Tuning a nanobody against an SCP2 domain-containing protein

The starting design is a nanobody that sets all three CDR loops against a mostly helical surface of an SCP2 domain-containing protein from a Candidatus Lokiarchaeota archaeon. All structures and binding effects here are computed, not measured.

Target sequence: MNGSQNENLIGFASLMHNQFVRPLENSEKFKERYKDVNLQLFFNITDASHSAVLILKNGIIDIEGIAQVDKDELEKARNQCDAMVETDMKTFVTMNDMSMIKTLGKIISGKLKIKGGKHLKLLQELRVLAEEEDAQDFF

Starting nanobody: QVQLVESGGGLVQPGRSLRLSCAASGYNISGKFMAWYRQAPGKQRELVASIYDEEFIYYADSVKGRFTISRDNGKNTVYLQMNSLKPEDTAVYYCNVFGRNYWGQGTQVTVSS

This is the structural model for those sequences.
């Protein structure tokens, strides 16, 4: 059942909601481009209080927050989502600035774990579209 | 259009302090993940600090304990308080909305005796 904590997105989950959902949920470009896309992408930020599942379903975008202490829900997300990015907060905030060599080093050392990497191009596409829509956020 | 304008840079001696400001216009920073980057000559731009809320704050190891990021949503402005400045902090400092390609022109900080 949906609980009150999922309705009250917190920490990293609210960050992801502001990053992706807020700019795209009413975007006609998003709805048209992703009307046939059905994907769940799990962002497991191991030292944050909450992790997040990014949900794309037939032109709808949403975030479900998962408390890091809720081991059962984390394992469910790991097994059910089409992709996973698992890392710590430091690596997450620095990832866009990393070279290919540094990225490979994080994967080899276990600091960055990726499953379903074929879906990562979609994340980049979503980020670009969200940026375009978010640029019109006036006072 | 999104505009980020950095200010507060300058030439200072080692050990001194500077306070950088980033004023946003055409964009509401409330609820946004904001960041300071810096770029020294011949080096890649690096993340210095970022702030989402009072609990989600990141500092690079090289500045932790010396720099403080903060925000005033009412003034639509982000700050970087830089204490105990070192020659290694010499760089152009840029304000950025984390995860977006919204960059200012930067402000030069030079720490030199």
């Amino acid at each position: 059942m949906n609980g009150s904590q999922n309705e009250n997105l917190i920490g990293f989950a609210s960050l992801m909601h502001n990053q992706f959902v807020r700019p795209l949920e009413n975007s006609e470009k998003f709805k048209e481009r992703y009307k046939d896309v059905n994907l769940q992408l799990f962002f497991n930020i191991t030292d944050a209080s909450h992790s997040a599942v990014l949900i794309l379903k037939n032109g709808i975008i949403d975030i479900e927050g998962i408390a890091q202490v809720d081991k059962d829900e984390l394992e469910k997300a790991r097994n059910q989502c089409d992709a996973m990015v698992e890392t710590d907060m430091k690596t997450f905030v620095t990832m866009n600035d990393m070279s290919m060599i540094k990225t490979l080093g994080k994967i080899i050392s276990g600091k960055l774990k990726i499953k379903g990497g074929k879906h990562l191009k979609l994340l980049q596409e979503l980020r670009v579209l969200a940026e375009e829509e978010d640029a019109q956020d006036f006072f | 259009q999104v505009q980020l304008v950095e200010s507060g840079g300058g030439l200072v001696q080692p050990g001194r302090s500077l306070r950088l400001s980033c004023a946003a216009s055409g964009y509401n920073i409330s609820g946004k993940f904001m960041a300071w980057y810096r770029q020294a000559p011949g080096k890649q731009r690096e993340l210095v600090a970022s702030i989402y809320d009072e609990e989600f704050i990141y500092y690079a190891d090289s500045v932790k304990g010396r720099f403080t990021i903060s925000r005033d949503n009412g003034k639509n402005t982000v700050y970087l308080q830089m204490n105990s400045l070192k020659p290694e902090d010499t760089a152009v400092y840029y304000c950025n909305v984390f995860g977006r390609n919204y960059w200012g022109q930067g402000t030069q900080v030079t720490v030199s005796s």

Numbering runs sequentially along each chain, with no antibody scheme. The binder's Phe33, Phe56, Tyr58 and Phe98 cover a hydrophobic patch around the target's Leu15, Met89 and Val93. Its Tyr27, Arg100 and Tyr102 meet an acidic stretch carrying target Glu131 and Asp134, and its Asn28 reaches the target's C-terminal tail. This design is the first running best.

1. Binder Tyr27 hydrogen-bonds to target Asp134, Tyr58 lies against target Lys90, Val93 and Thr94, and Arg100 touches target Gln19 and Glu131 and salt-bridges to Asp134. What does Y27N + Y58R + R100L do? Prediction: The candidate ranks far worse and cannot be placed reliably on the target. The damage cannot be assigned to any one substitution.

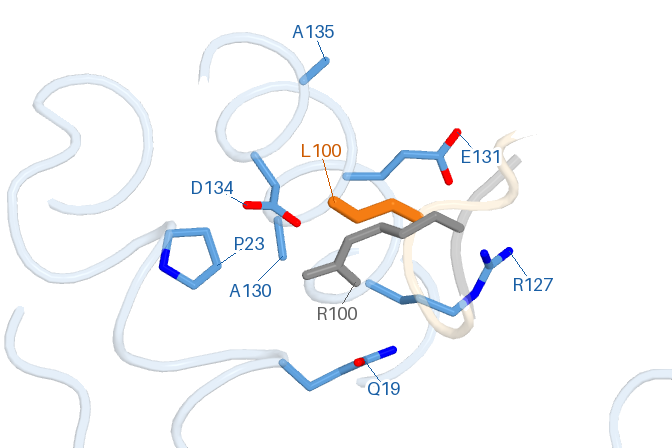
R100L laid onto the earlier pose near target Gln19, Glu131 and Asp134, with the old side chain gray, the new one orange and target residues blue. Here and below, any dashes link polar atoms that lie close in one sampled model; a bond that most other predictions lack is treated as absent in the text.

2. What happens with Y58D alone, which replaces the binder ring covering target Lys90, Val93 and Thr94? Prediction: The modelled interaction gets much weaker, again with no dependable pose. A short, charged aspartate is probably a poor cover for this largely nonpolar surface, even with a lysine nearby.

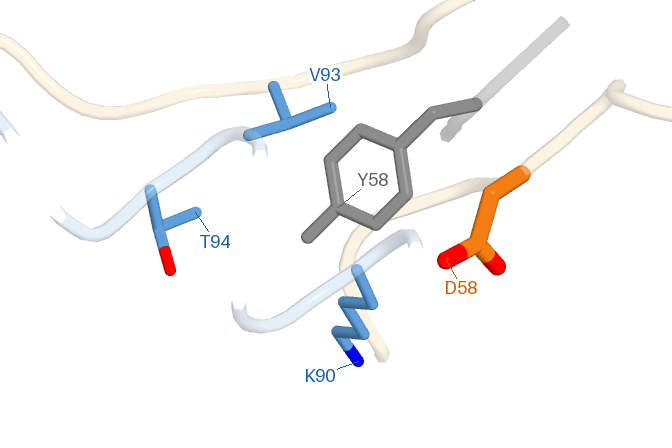
Y58D beside target Lys90, Val93 and Thr94.

3. Binder Tyr102 rests on target Glu131 and Ala135 and hydrogen-bonds to their backbones. How does Y102H fare? Prediction: It ranks about the same and is not kept. Histidine only grazes Glu131, and binder Lys32 takes over from Arg100 in the salt bridge to target Asp134 while also reaching target Phe138. These new contacts may offset the losses.

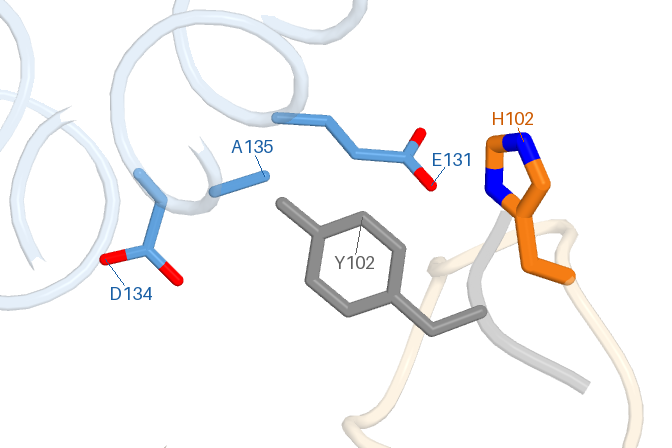
Y102H beside target Glu131, Asp134 and Ala135.

4. In CDR1, Phe33 sits against target Leu15 and Val93. What follows from F33T? Prediction: The modelled interaction gets weaker. Threonine hardly reaches Leu15, and binder Tyr52 loses its hydrogen bond to target Asn18. Although CDR3 gains some contacts, the smaller side chain seems to leave the hydrophobic patch underfilled.

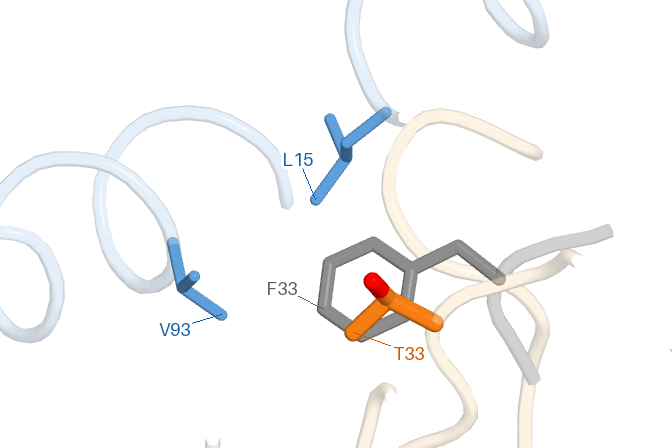
F33T with target Leu15 and Val93.

5. In CDR2, Phe56 touches target Leu15 and Met89. How does F56L compare? Prediction: It ranks better and becomes the running best. Leucine nestles against target Gly11, Phe12 and Met89, and binder Phe33 now reaches Met89 too. A branched hydrophobic side chain may fit this corner more easily than a flat ring.

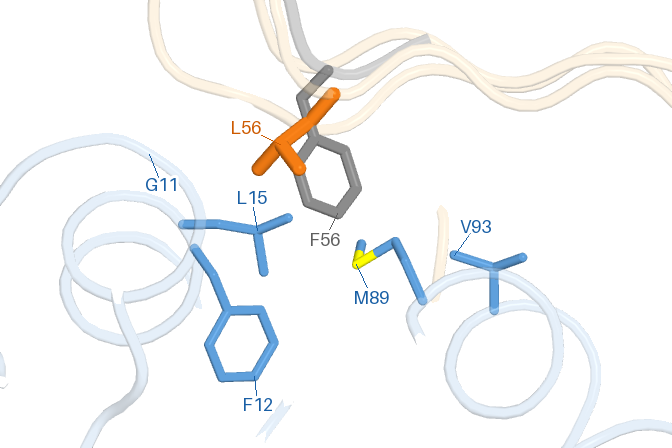
F56L among target Gly11, Phe12, Leu15 and Met89.

6. Gly26, in CDR1, makes only faint contact with target Ala135, Phe138 and Phe139. What does G26I change? Prediction: The modelled interaction gets much stronger, and the substitution is carried forward. Isoleucine leans on Phe138, and its backbone hydrogen-bonds to that of Phe139. Binder Asn28 gains a backbone bond to target Asp137, and binder Lys32 a salt bridge to target Asp134. Replacing flexible glycine may settle the loop alongside the target's tail.

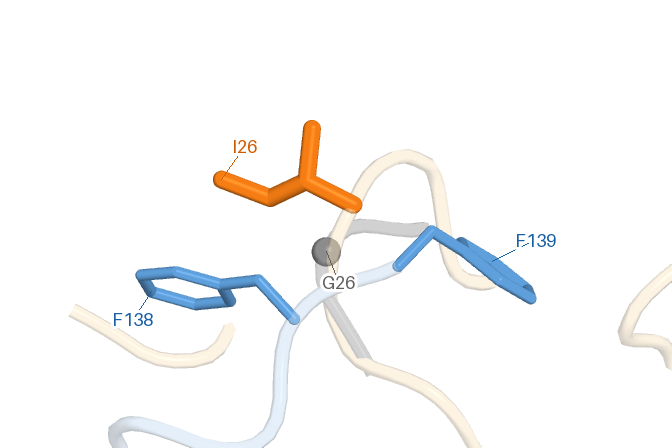
G26I next to target Phe138 and Phe139.

7. Tyr52, in CDR2, hydrogen-bonds to target Ser14 and Asn18 and lies against Ser14 and Leu15. What is the effect of Y52F? Prediction: The ranking hardly moves, so tyrosine stays. Phenylalanine preserves the ring contacts, and the backbone of binder Ser30 gains a bond to target Arg22. The ring appears to matter more than its hydroxyl.

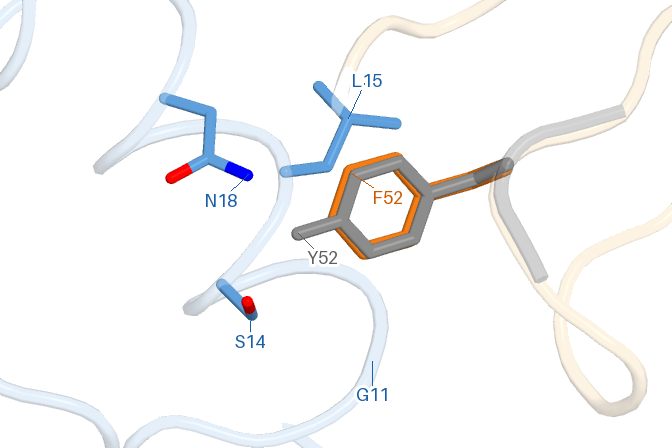
Y52F with target Ser14, Leu15 and Asn18.

8. Phe98, in CDR3, touches target Phe92 and Val93, and its backbone bonds to target Gln19. Where does F98L rank? Prediction: It ranks worse than the running best. Leucine retains only the Val93 contact, while binder Arg100 loses a hydrogen bond to Gln19, and binder Asn101 and Tyr102 lose theirs to target Glu131. Position 98 may help seat the whole loop, a job leucine does less well.

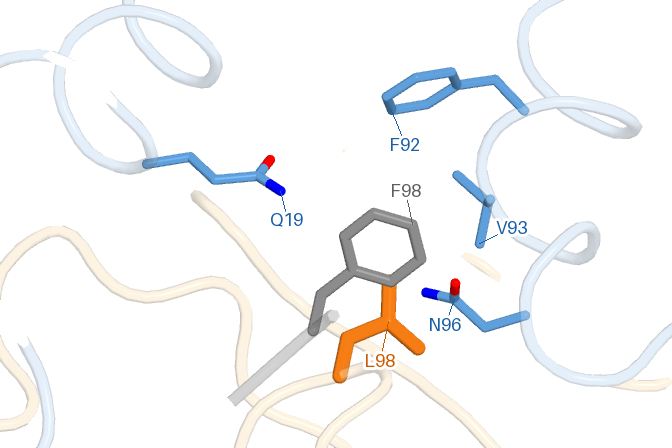
F98L near target Gln19, Phe92 and Val93.

9. Binder Phe33 now touches target Leu15, Met89 and Val93, while binder Tyr52 and Phe98 hold the contacts just described. What comes of F33W + Y52F + F98K? Prediction: The modelled interaction gets stronger, and all three enter the running best. Trp33 spans target Leu15, Gln19, Phe92 and Val93, and Phe52 lies along target Ser14, Leu15 and Asn18. Lys98 keeps the backbone bond to Gln19, bonds to Val93's backbone and salt-bridges to target Asp97, which binder Tyr37 also engages. Since Y52F alone is neutral, the gain probably involves the broader ring, the new charge pair or both.

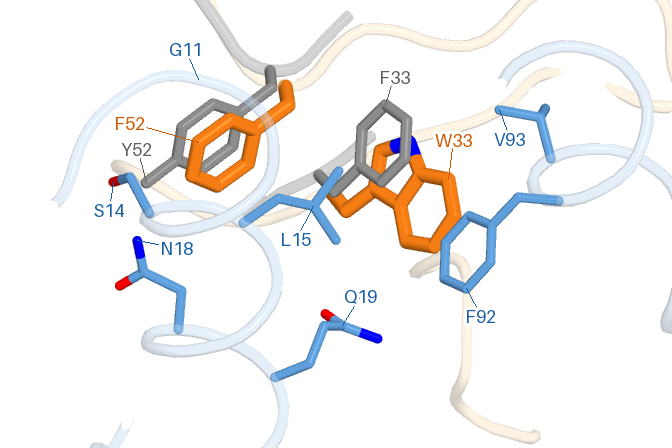
Y52F and F33W with target Ser14, Leu15, Asn18, Gln19, Phe92 and Val93.

10. Binder Arg100 bonds to the backbone of target Gln19, runs along Ala130 and Glu131, and pairs with Asp134. How does R100N do? Prediction: The candidate ranks worse. Asparagine touches only Glu131, and the salt bridge from binder Lys98 to target Asp97 also disappears. This acidic stretch likely favors arginine's reach and positive charge.

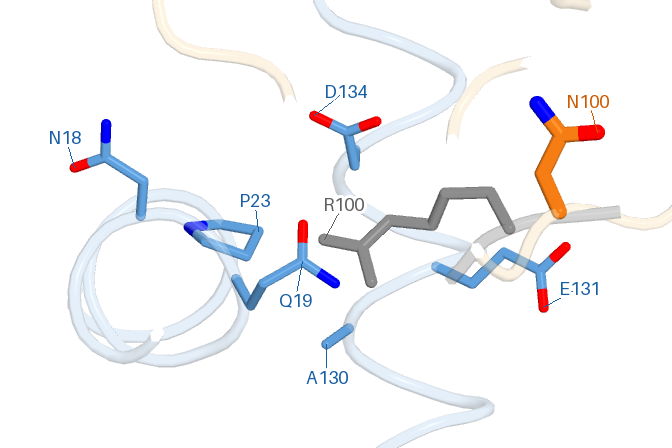
R100N near target Gln19, Ala130, Glu131 and Asp134.

11. Binder Asn28 touches target Asp137 and Phe139, sharing a backbone hydrogen bond with Asp137. What does N28R bring? Prediction: The modelled interaction is about as strong as before, and asparagine remains. Arginine keeps those contacts and adds a salt bridge to Asp137 and a bond to the backbone of target Phe138. The contacts do not explain why no gain follows.

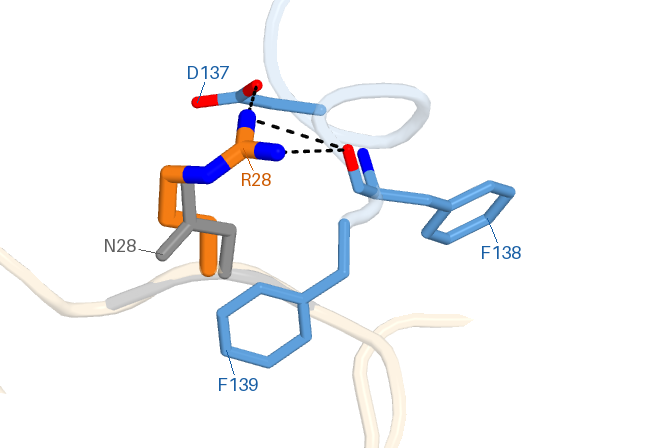
N28R beside target Asp137, Phe138 and Phe139.

12. Binder Ile26 rests on target Phe138 and bonds, backbone to backbone, with Phe139. What happens with I26D? Prediction: It ranks about level, so isoleucine is retained. Aspartate merely brushes target Asp137 and Phe138. That this costs so little suggests the earlier gain owes more to replacing glycine than to isoleucine's particular contacts.

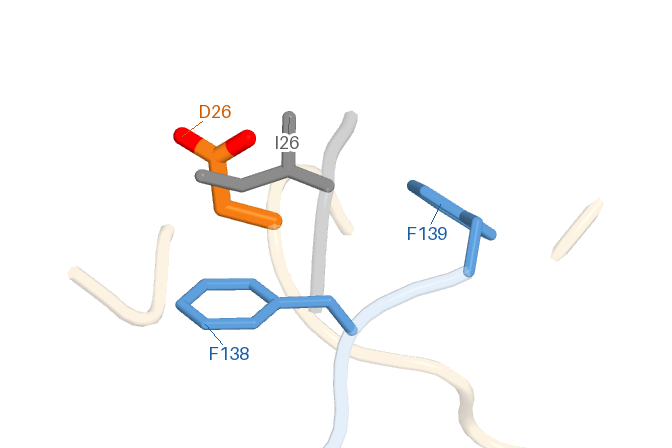
I26D next to target Phe138 and Phe139.

13. Binder Ile26 and Asn28 hold the target's tail from Asp137 to Phe139, and Trp33 covers target Leu15, Gln19, Phe92 and Val93. How does I26G + N28T + W33F compare? Prediction: The modelled interaction gets much weaker. Gly26 and Thr28 only skim target Phe138, Phe33 reaches just Leu15 and Val93, and binder Tyr27 no longer lies against target Asp134 and Asp137. A looser loop and a smaller ring could both contribute.

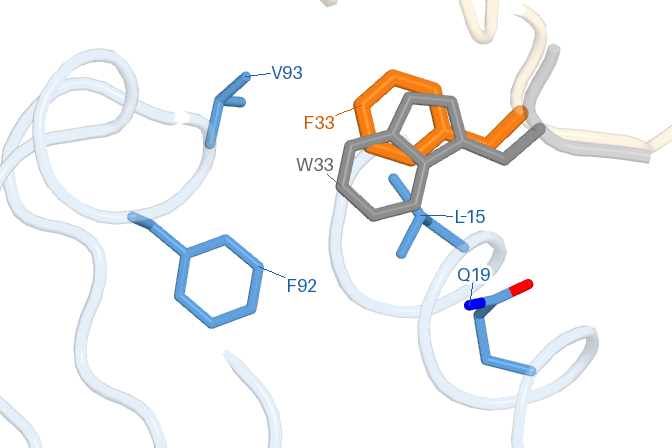
W33F with target Leu15, Gln19, Phe92 and Val93.

14. What does N28T do by itself, where the binder's asparagine meets target Asp137 and Phe139? Prediction: The ranking is essentially unchanged, and the running best stands. Threonine keeps the backbone bond to Asp137 and the contact with Phe139. The preceding loss therefore probably stems from I26G, W33F or the combination.

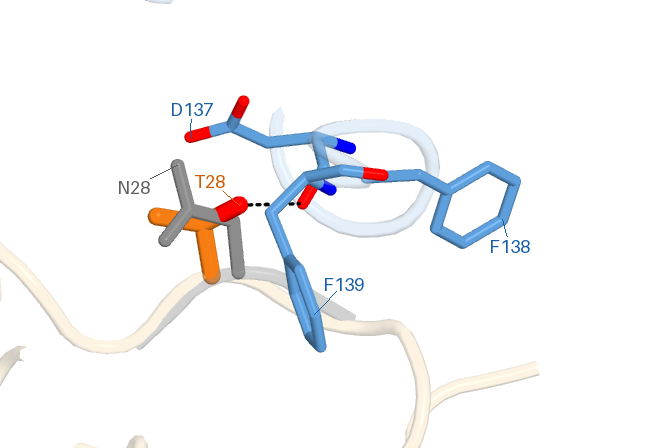
N28T beside target Asp137, Phe138 and Phe139.

15. Binder Tyr27 hydrogen-bonds to target Asp134 and lies against both it and Asp137. What follows from Y27I? Prediction: This candidate ranks worse. Isoleucine finds no lasting contact with the target, and binder Asn28 loses its hold on Asp137. Tyrosine's ring and hydroxyl may anchor CDR1 where the target's helix gives way to its tail.

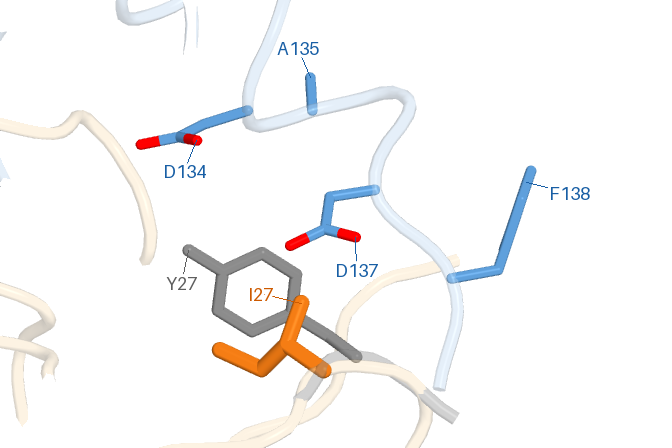
Y27I near target Asp134, Ala135, Asp137 and Phe138.

16. Binder Asn28 meets target Asp137 and Phe139, Lys32 salt-bridges to target Asp134 and Asp137, and Tyr58 covers target Val93 and Thr94. What is the result of N28F + K32I + Y58D? Prediction: It ranks far worse, with no trustworthy placement on the target. Y58D, very damaging alone in the starting design, may be enough to explain this, although removing the lysine's charge could add to it.

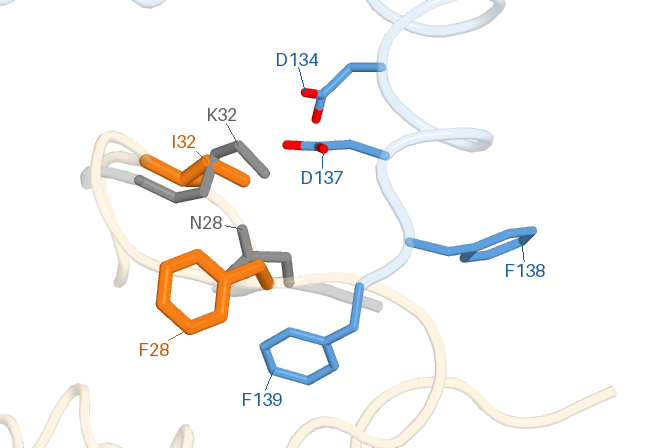
K32I and N28F laid onto the earlier pose near target Asp134, Asp137, Phe138 and Phe139.

The best design overall is candidate 9, which differs from the start by G26I + F33W + Y52F + F56L + F98K. It ranks far better than the starting nanobody, and its interface is predicted with confidence.

Final nanobody: QVQLVESGGGLVQPGRSLRLSCAASIYNISGKWMAWYRQAPGKQRELVASIFDEELIYYADSVKGRFTISRDNGKNTVYLQMNSLKPEDTAVYYCNVKGRNYWGQGTQVTVSS

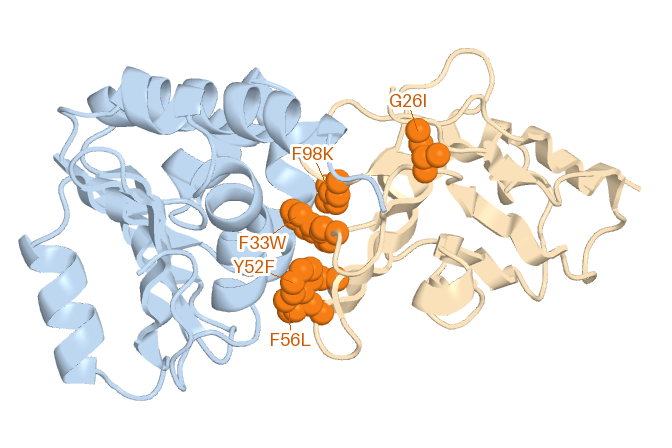
The whole final complex, with the target pale blue, the binder pale orange and the side chains that differ from the start as orange spheres.

The predictions favor a binder that covers the target's Leu15 and Val93 patch with well-fitted hydrophobic side chains: a large aromatic at position 33, tyrosine at 58, leucine at 56, and either tyrosine or phenylalanine at 52. Toward the target's acidic residues they favor binder Arg100 and Tyr27. Binder Lys32 and Lys98 add modelled salt bridges, though neither is tested alone. Along the target's tail, the shape of the CDR1 backbone seems to count most: position 26 accepts isoleucine or aspartate, and 28 accepts asparagine, arginine or threonine. The predictions argue against glycine at binder position 26, isoleucine at 27, threonine at 33, leucine at 98, asparagine at 100 and, especially, aspartate at 58.